# Nanobody substitutions against a SocA family protein

This site on a SocA family protein from Ligaoa zhengdingensis mixes exposed aromatic rings with charged side chains, spread over helices and loops. A binder has to cover the rings without stranding the charges away from water or a partner. Every gain, loss and tie described here, like every structure, comes from computation and not measurement.

Target: MYSVFDVANWFLQKEEMTNKKLQKLCYYAQAWSYAFNNKKMFDGDFEAWVHGPVNRSLWNALRNYGYDKVESNHFSKSAHNIEDDSILELLEDVWATYGEFSGGQLEALTHREKPWCKARIGLDEYEPSQTLIAPDDMRSYYRSLLVEN

Starting nanobody: QVQLVESGGGLVQAGDSLRLACAASGITFSDYYIGWFRQAPGKEREYIARISGSDRYIYYADSVKGRYTISRDNAKNTAYLQMNSLKPEDTANYYCAADRDELGEFFFDDLDYWGQGTQVTVSS

Folding the sequences together gives this model.
């Protein structure tokens, strides 16, 4: 089973990016894995933070960057290469869909989507929260976005 | 050198108001969230308010909501906490803290900078 750091490292080889953008890309990779494959891509949960979905372990590893872009080699010594063709295909699709957006644009997108919104029910608009975003909500919502073929 | 310096604490009567200030130096102030925390003797530190660099994202804990107002003046590198209708239960050492991490929602441990604190004592 891959870790969130393995997936984050894959995205960092595409380009250097902020912690915020990287968090959202990893979120979408996991969410679409639930939608397409009915299972997680990597070990790790996402919490419904004010600024969108965040994996706490990945955040803790990268918090010292602040608003700066994370260096492409940050995980190069610890991350495993992703070699599964089906996972690589999904990661390329996630990158093609979301990779041109900023972290702030991706944050805004997650704020309009049910998985984050549902995890925020009962909270004030800017209230800090560590509530987990439910995998079933990710599966259901992102599956509902698929065009039938 | 980065410093956060709180001021405006003191001894007041229940029902009074106080305004705390947190003056920052050595940072680009508008890039930082500013939070206010308080700690009464023998209690855990309580996160009570937060304001983003642009002042658009403001949070209050339920214990102070409606009585406290957080604000900032980025031109003066200063954040404020207006405390109204003070109660003896508000007696605490009040700290400001700053954190540049745009994703950070943890307001204990690992914040970039902390002030030394200012004591507020509310007598009945």
């Amino acid at each position: 089973m891959y870790s969130v750091f393995d997936v984050a490292n894959w995205f960092l080889q595409k380009e250097e990016m902020t912690n915020k953008k990287l968090q959202k890309l990893c979120y979408y990779a996991q969410a679409w894995s639930y939608a397409f494959n009915n299972k997680k891509m990597f070990d790790g949960d996402f919490e419904a933070w004010v600024h969108g979905p965040v994996n706490r372990s990945l955040w803790n590893a990268l918090r010292n960057y602040g608003y700066d872009k994370v260096e492409s080699n940050h995980f190069s010594k610890s991350a495993h290469n992703i070699e599964d063709d089906s996972i690589l295909e999904l990661l390329e699709d996630v990158w093609a869909t979301y990779g041109e957006f900023s972290g702030g644009q991706l944050e805004a997108l997650t704020h309009r989507e049910k998985p984050w919104c549902k995890a925020r029910i009962g909270l004030d608009e800017y209230e800090p929260s560590q509530t987990l975003i439910a995998p079933d909500d990710m599966r259901s919502y992102y599956r509902s976005l698929l065009v039938e073929n | 050198q980065v410093q956060l310096v709180e001021s405006g604490g003191g001894l007041v009567q229940a029902g009074d108001s106080l305004r705390l200030a947190c003056a920052a130096s050595g940072i680009t102030f508008s890039d930082y969230y500013i939070g206010w925390f308080r700690q009464a003797p023998g209690k855990e530190r309580e996160y009570i308010a937060r304001i983003s660099g642009s002042d658009r994202y403001i949070y209050y804990a339920d214990s102070v909501k409606g009585r406290y107002t957080i604000s900032r003046d980025n031109a003066k590198n200063t954040a404020y906490l207006q405390m109204n209708s003070l109660k003896p239960e508000d007696t605490a050492n009040y700290y400001c803290a700053a954190d540049r991490d745009e994703l950070g929602e943890f307001f204990f441990d690992d914040l970039d900078y902390w002030g030394q604190g200012t004591q507020v004592t509310v007598s009945s």

Numbering is sequential along each chain, not by an antibody scheme. All substitutions are in the binder. Each variant is built on and compared with the reference, the best design so far.

Variant 1. Asp101Gly removes a CDR3 side chain that hydrogen-bonds to target Trp59 and lies against Trp59 and Arg63. The variant, modelled in complex with the target, is seemingly a much weaker binder. No reliable pose emerges, which suggests that the aspartate anchors the loop.

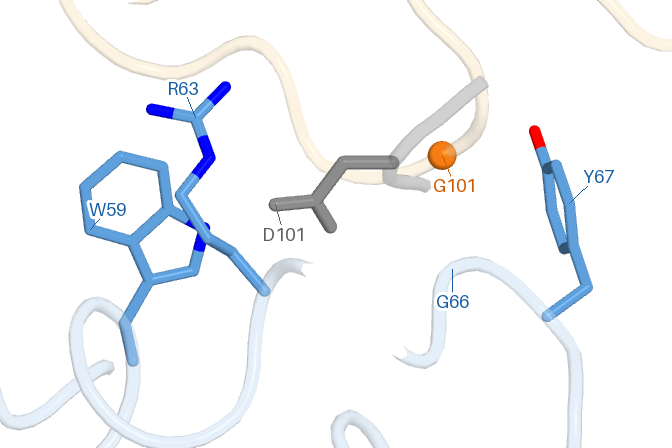
Asp101Gly near target Trp59 and Arg63, with the old side chain gray, the new one orange and target residues blue. Throughout, dashed lines are the polar contacts of just the one model drawn; the text follows the consensus of the predictions, so the two can differ.

Variant 2. Gly104Asp + Asp110Pro changes a CDR3 glycine that grazes target Trp49 and Trp59, and an aspartate that holds target Arg63 by a salt bridge and a backbone hydrogen bond. Should the pair be adopted, the target is predicted to be held more weakly. The pose is uncertain. Proline cannot keep the salt bridge, and a carboxylate may sit poorly between tryptophans.

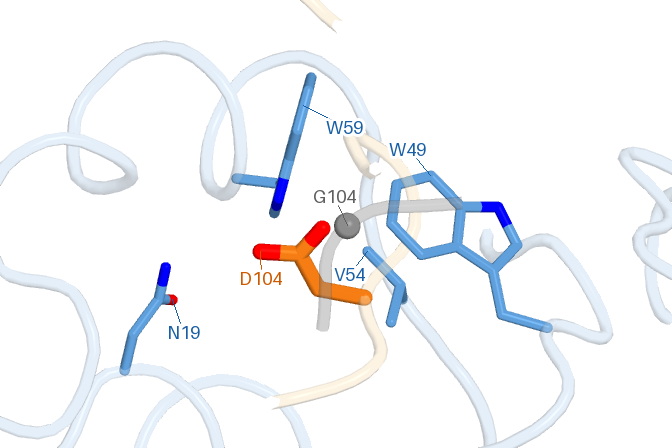
Gly104Asp near target Trp49 and Trp59.

Variant 3. Gly53Asn + Arg56Asp alters CDR2, where the glycine has no stable contact and the arginine only brushes target Tyr126. There is reason to expect that this makes binding stronger. Asn53 hydrogen-bonds to target Tyr67, while Asp56 remains peripheral. Binder Tyr57 gains a hydrogen bond to target Glu107, and binder Arg100 reaches target Tyr65 and Gly66. The loops may seat better, though neither substitution can be credited alone. This becomes the reference.

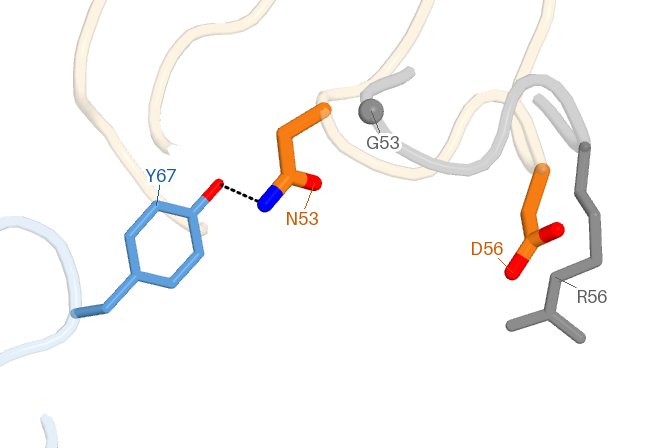
Gly53Asn + Arg56Asp with target Tyr67.

Variant 4. Gly104Ala + Glu105Gly changes a glycine now without stable contacts and a glutamate that rests on target Trp49 and Pro128 and hydrogen-bonds to the Val50 backbone. If these are applied, predicted binding goes down sharply. No dependable pose is found, and losing the well-connected glutamate is the likelier cause.

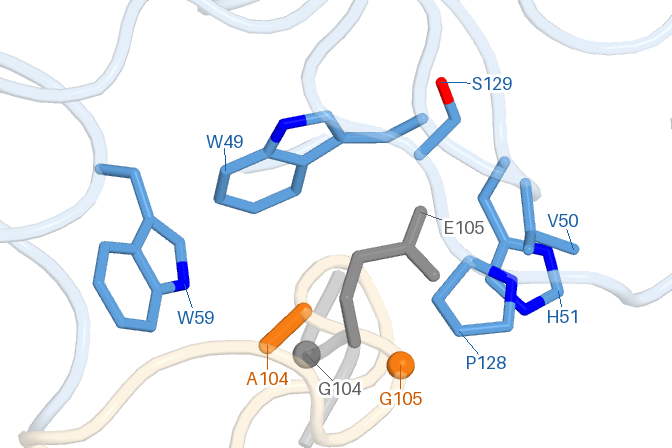
Gly104Ala + Glu105Gly near target Trp49, Val50 and Pro128.

Variant 5. Phe107Gly removes a CDR3 ring lying against target Pro128 and Gln130. The modelled variant appears to be a far weaker binder. It has no trustworthy pose, perhaps because glycine leaves this surface uncovered and loosens the loop.

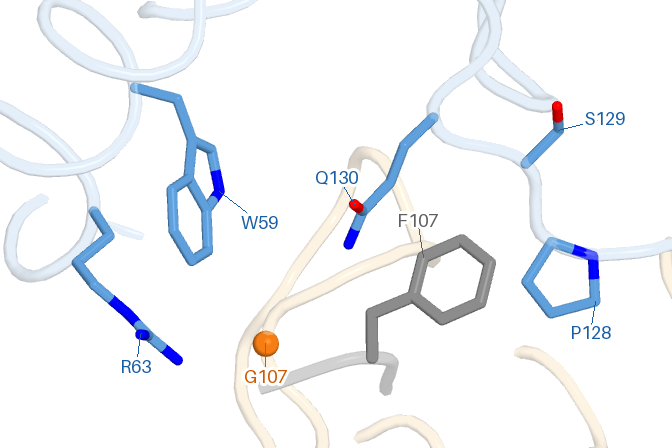
Phe107Gly near target Pro128 and Gln130.

Variant 6. Gly104Ala + Phe108Glu pairs the same alanine with replacement of a CDR3 ring that contacts target Trp49, Arg56 and Trp59. Should both be adopted, the target is expected to be held more tightly. Ala104 skims target His51, and Glu108 has no stable contact. However, binder Glu105 gains a salt bridge to target Arg120 and a hydrogen bond to the Ser129 backbone, and binder Asp110 pairs with target Arg56. The benefit may therefore come from the loop resettling. Both substitutions are kept, and alanine's acceptability here points further to Glu105Gly in variant 4.

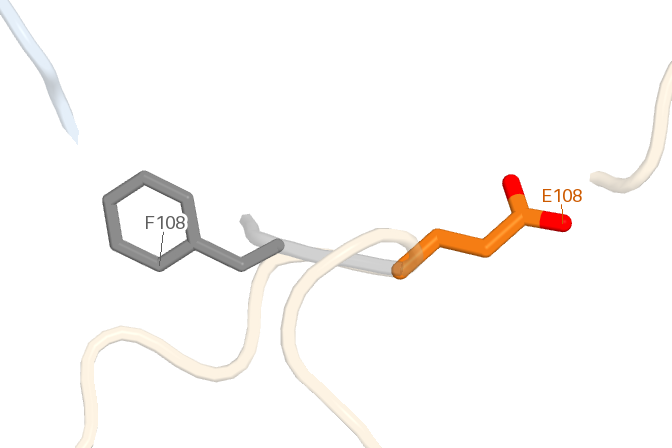
Position 108 in Phe108Glu, with no target residue near enough to draw.

Variant 7. Asp101Asn + Glu102Ala neutralizes the aspartate on target Trp59 and shortens a glutamate that lies against target Lys20 and Tyr67, forming a salt bridge with the lysine. There is reason to expect much weaker binding. No reliable pose remains. Reduced negative charge beside a basic surface, or lost packing, could be responsible.

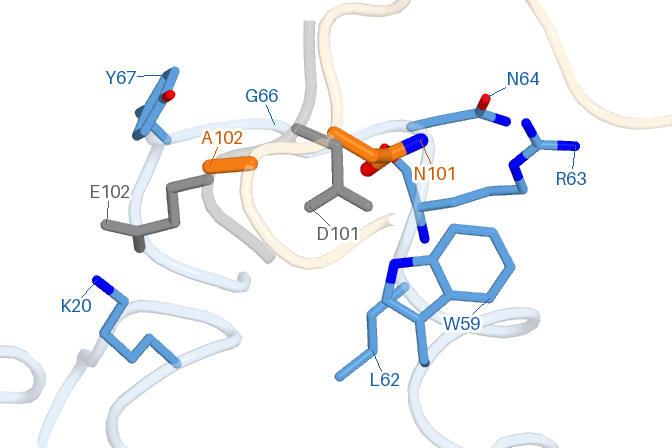
Asp101Asn + Glu102Ala near target Lys20, Trp59 and Tyr67.

Variant 8. Asn53Arg + Ile58Asn replaces the hydrogen-bond partner of target Tyr67 and a CDR2 isoleucine at the fringe of target Tyr126. If these are applied, computed binding falls steeply. The complex cannot be placed with confidence. Arginine may be too long, or the isoleucine may support the nanobody's own fold.

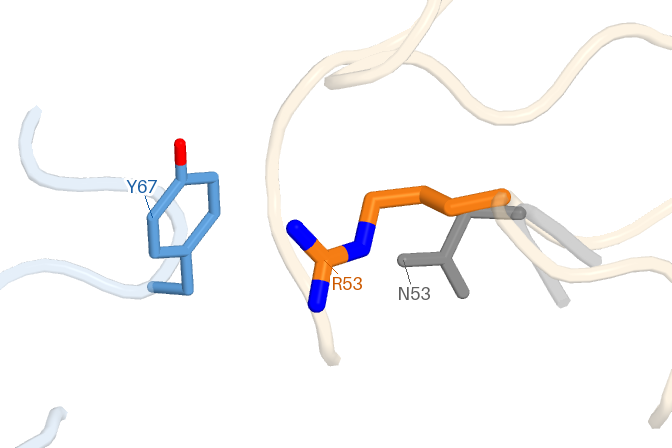
Asn53Arg beside target Tyr67.

Variant 9. Asn53Gln + Ala104Ile lengthens the amide bonded to target Tyr67 and enlarges the alanine that skims target His51. Modelled with the target, this is seemingly a much weaker binder. Again no pose is dependable, and crowding at either position is plausible.

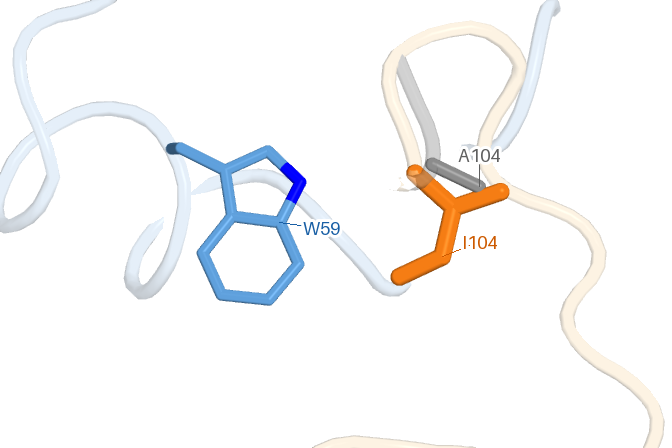
Ala104Ile beside target Trp59.

Variant 10. Tyr33Ile + Tyr57Phe changes a CDR1 tyrosine hydrogen-bonded to target His51, and a CDR2 tyrosine that covers target Val50, His51 and Tyr126 and bonds to Glu107. Should the pair be adopted, the predicted hold on the target is far weaker. Ile33 loses stable contact, while Phe57 still covers His51 and Tyr126 but cannot bond to Glu107. Binder Arg50 also loses its bond to the target Tyr126 backbone. One or both hydroxyls probably matter.

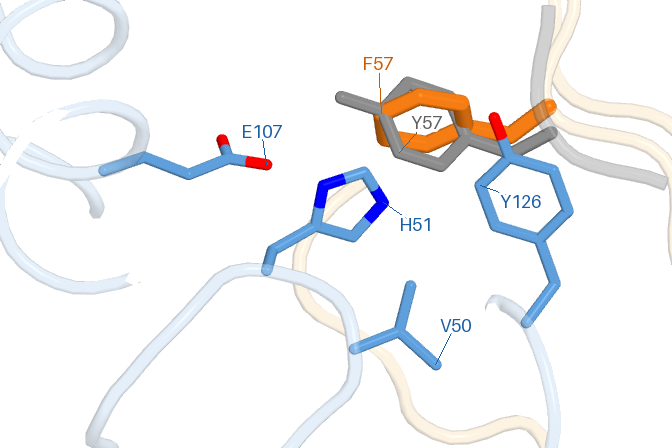
Tyr57Phe among target Val50, His51, Glu107 and Tyr126.

Variant 11. Asp101Tyr + Glu102Phe puts rings in place of the acids contacting target Trp59, Lys20 and Tyr67. There is reason to expect that binding becomes much weaker. No credible pose results, suggesting that aromatic bulk cannot stand in for these acids, despite the target's own rings.

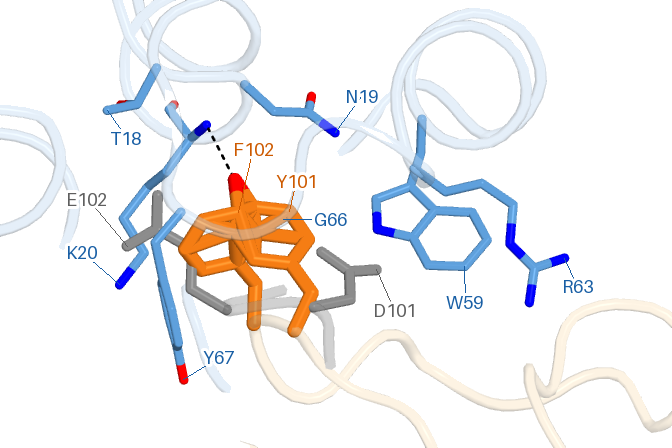
Asp101Tyr + Glu102Phe near target Lys20, Trp59 and Tyr67.

Variant 12. Asp31Ser + Tyr33Thr shrinks a CDR1 aspartate that brushes target Tyr67 and the tyrosine bonded to target His51. If both are applied, predicted binding goes down a long way. Both new residues merely graze Tyr67, and the His51 bond is gone. That loss, shared with variant 10, implicates Tyr33, although neither variant isolates it.

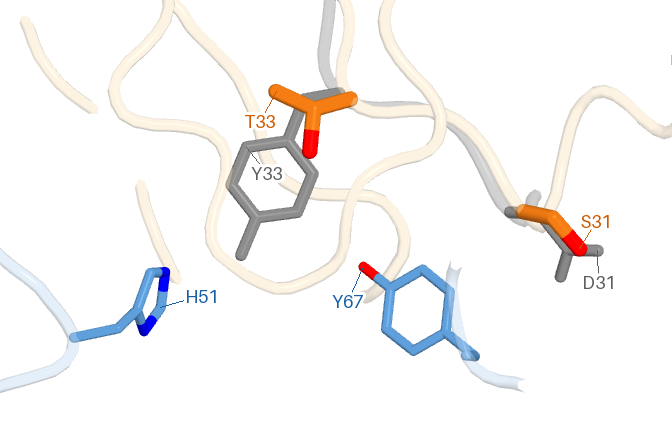
Asp31Ser + Tyr33Thr near target His51 and Tyr67.

Variant 13. Asp99Glu adds a methylene to a CDR3 acid paired with target Arg63. The modelled variant is seemingly a stronger binder. Glu99 keeps the salt bridge, and binder Asp112 now joins it on Arg63. The binder's Asp31 backbone bonds to target Tyr67, and its Glu102 trades the target Lys20 salt bridge for a hydrogen bond to Thr18. Extra reach probably lets the acids arrange better around the arginine. This becomes the reference.

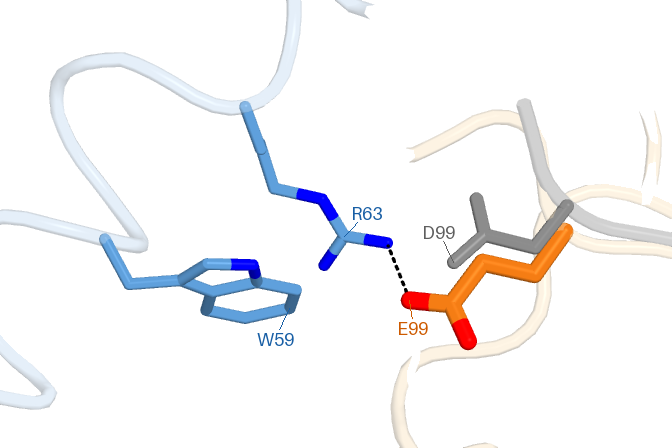
Asp99Glu near target Trp59 and Arg63.

Variant 14. Asn53Val replaces the amide bonded to target Tyr67 with a compact nonpolar group. Should it be adopted, the target is predicted to be held about equally tightly. Valine makes only glancing contact with Tyr67, so the hydrogen bond appears dispensable. The reference keeps Asn53.

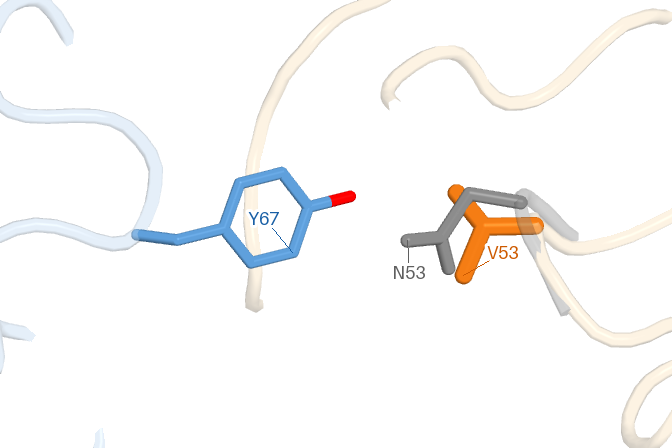
Asn53Val beside target Tyr67.

Variant 15. Arg100Val + Glu102Ile changes an arginine loosely following the target from Arg63 to Asp68, and the glutamate contacting target Thr18, Lys20 and Tyr67. There is reason to expect weaker binding. Val100 rests on Tyr67, while Ile102 packs against Thr18, Asn19, Lys20 and Tyr67 and makes a backbone hydrogen bond with Gly66. The contacts do not readily explain the decline, though these polar surroundings may suit nonpolar side chains poorly.

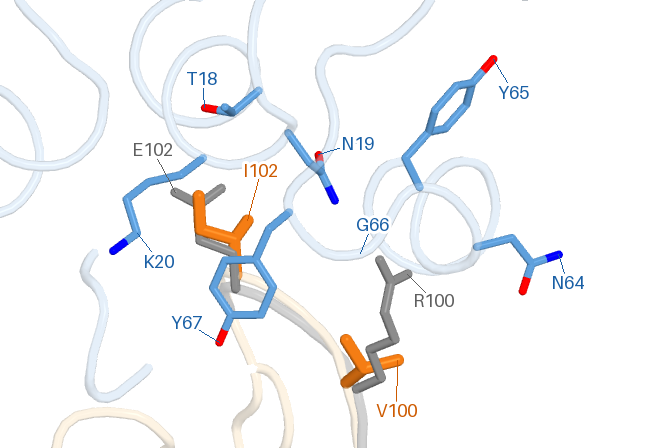
Arg100Val + Glu102Ile near target Thr18, Lys20 and Tyr67.

Variant 16. Phe107Arg replaces the ring now spanning target Trp49, Pro128, Ser129 and Gln130. If it is applied, predicted binding stays roughly flat. Arg107 still lies against Gln130 but approaches the like-charged target Arg56. Binder Glu105 loses its salt bridge to target Arg120, while binder Glu102 gains a bond to the target Lys20 backbone. Taken with variant 5, this suggests that bulk matters more than aromaticity. Phe107 stays.

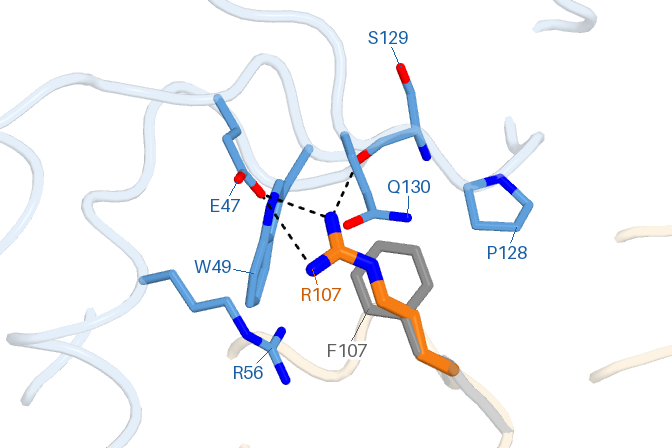
Phe107Arg near target Trp49, Arg56 and Gln130.

Variant 17. Asp56His + Asp112Phe changes the CDR2 aspartate brushing target Tyr126 and a CDR3 aspartate paired with target Arg63. In the modelled complex, the variant is seemingly a far weaker binder. His56 hydrogen-bonds to Tyr126, but Phe112 has no stable contact, and binder Glu105 loses its links to target Arg120 and Ser129. Disrupting the acids around Arg63 is a plausible cause.

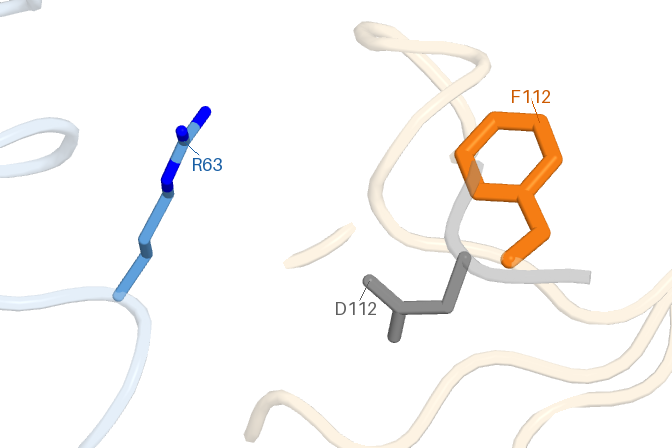
Asp112Phe near target Arg63.

The best design overall is variant 13, carrying Gly53Asn + Arg56Asp + Asp99Glu + Gly104Ala + Phe108Glu. It is predicted to bind far better than the starting nanobody, with moderate confidence in its interface.

Final sequence: QVQLVESGGGLVQAGDSLRLACAASGITFSDYYIGWFRQAPGKEREYIARISNSDDYIYYADSVKGRYTISRDNAKNTAYLQMNSLKPEDTANYYCAAERDELAEFFEDDLDYWGQGTQVTVSS

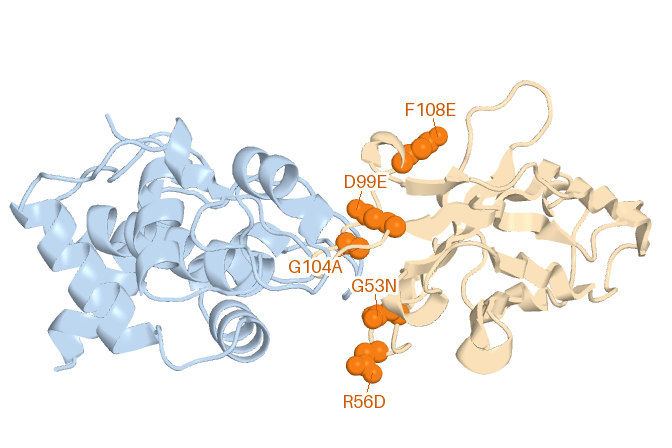
The final complex, with the target pale blue, the binder pale orange and side chains that differ from the start as orange spheres.

The predictions favor an acidic CDR3. Binder Glu99, Asp110 and Asp112 surround target Arg63, Asp101 bonds to target Trp59, and Glu105 ties into the target's Val50 and Ser129 backbone and Arg120. They also favor tyrosines at binder positions 33 and 57, facing target His51 and Glu107, and a large side chain at 107. Binder Leu103 and Tyr59 add packing but are untested. Position 53 accepts asparagine or valine, alanine fits at 104, and 108 needs no ring.

The clearest things to avoid are glycine at 101 or 107. Evidence from paired substitutions also argues against stripping Glu105, replacing the acids at 102, 110 or 112 with nonpolar residues, removing the tyrosine hydroxyls, and placing long or bulky side chains at 53 or 104.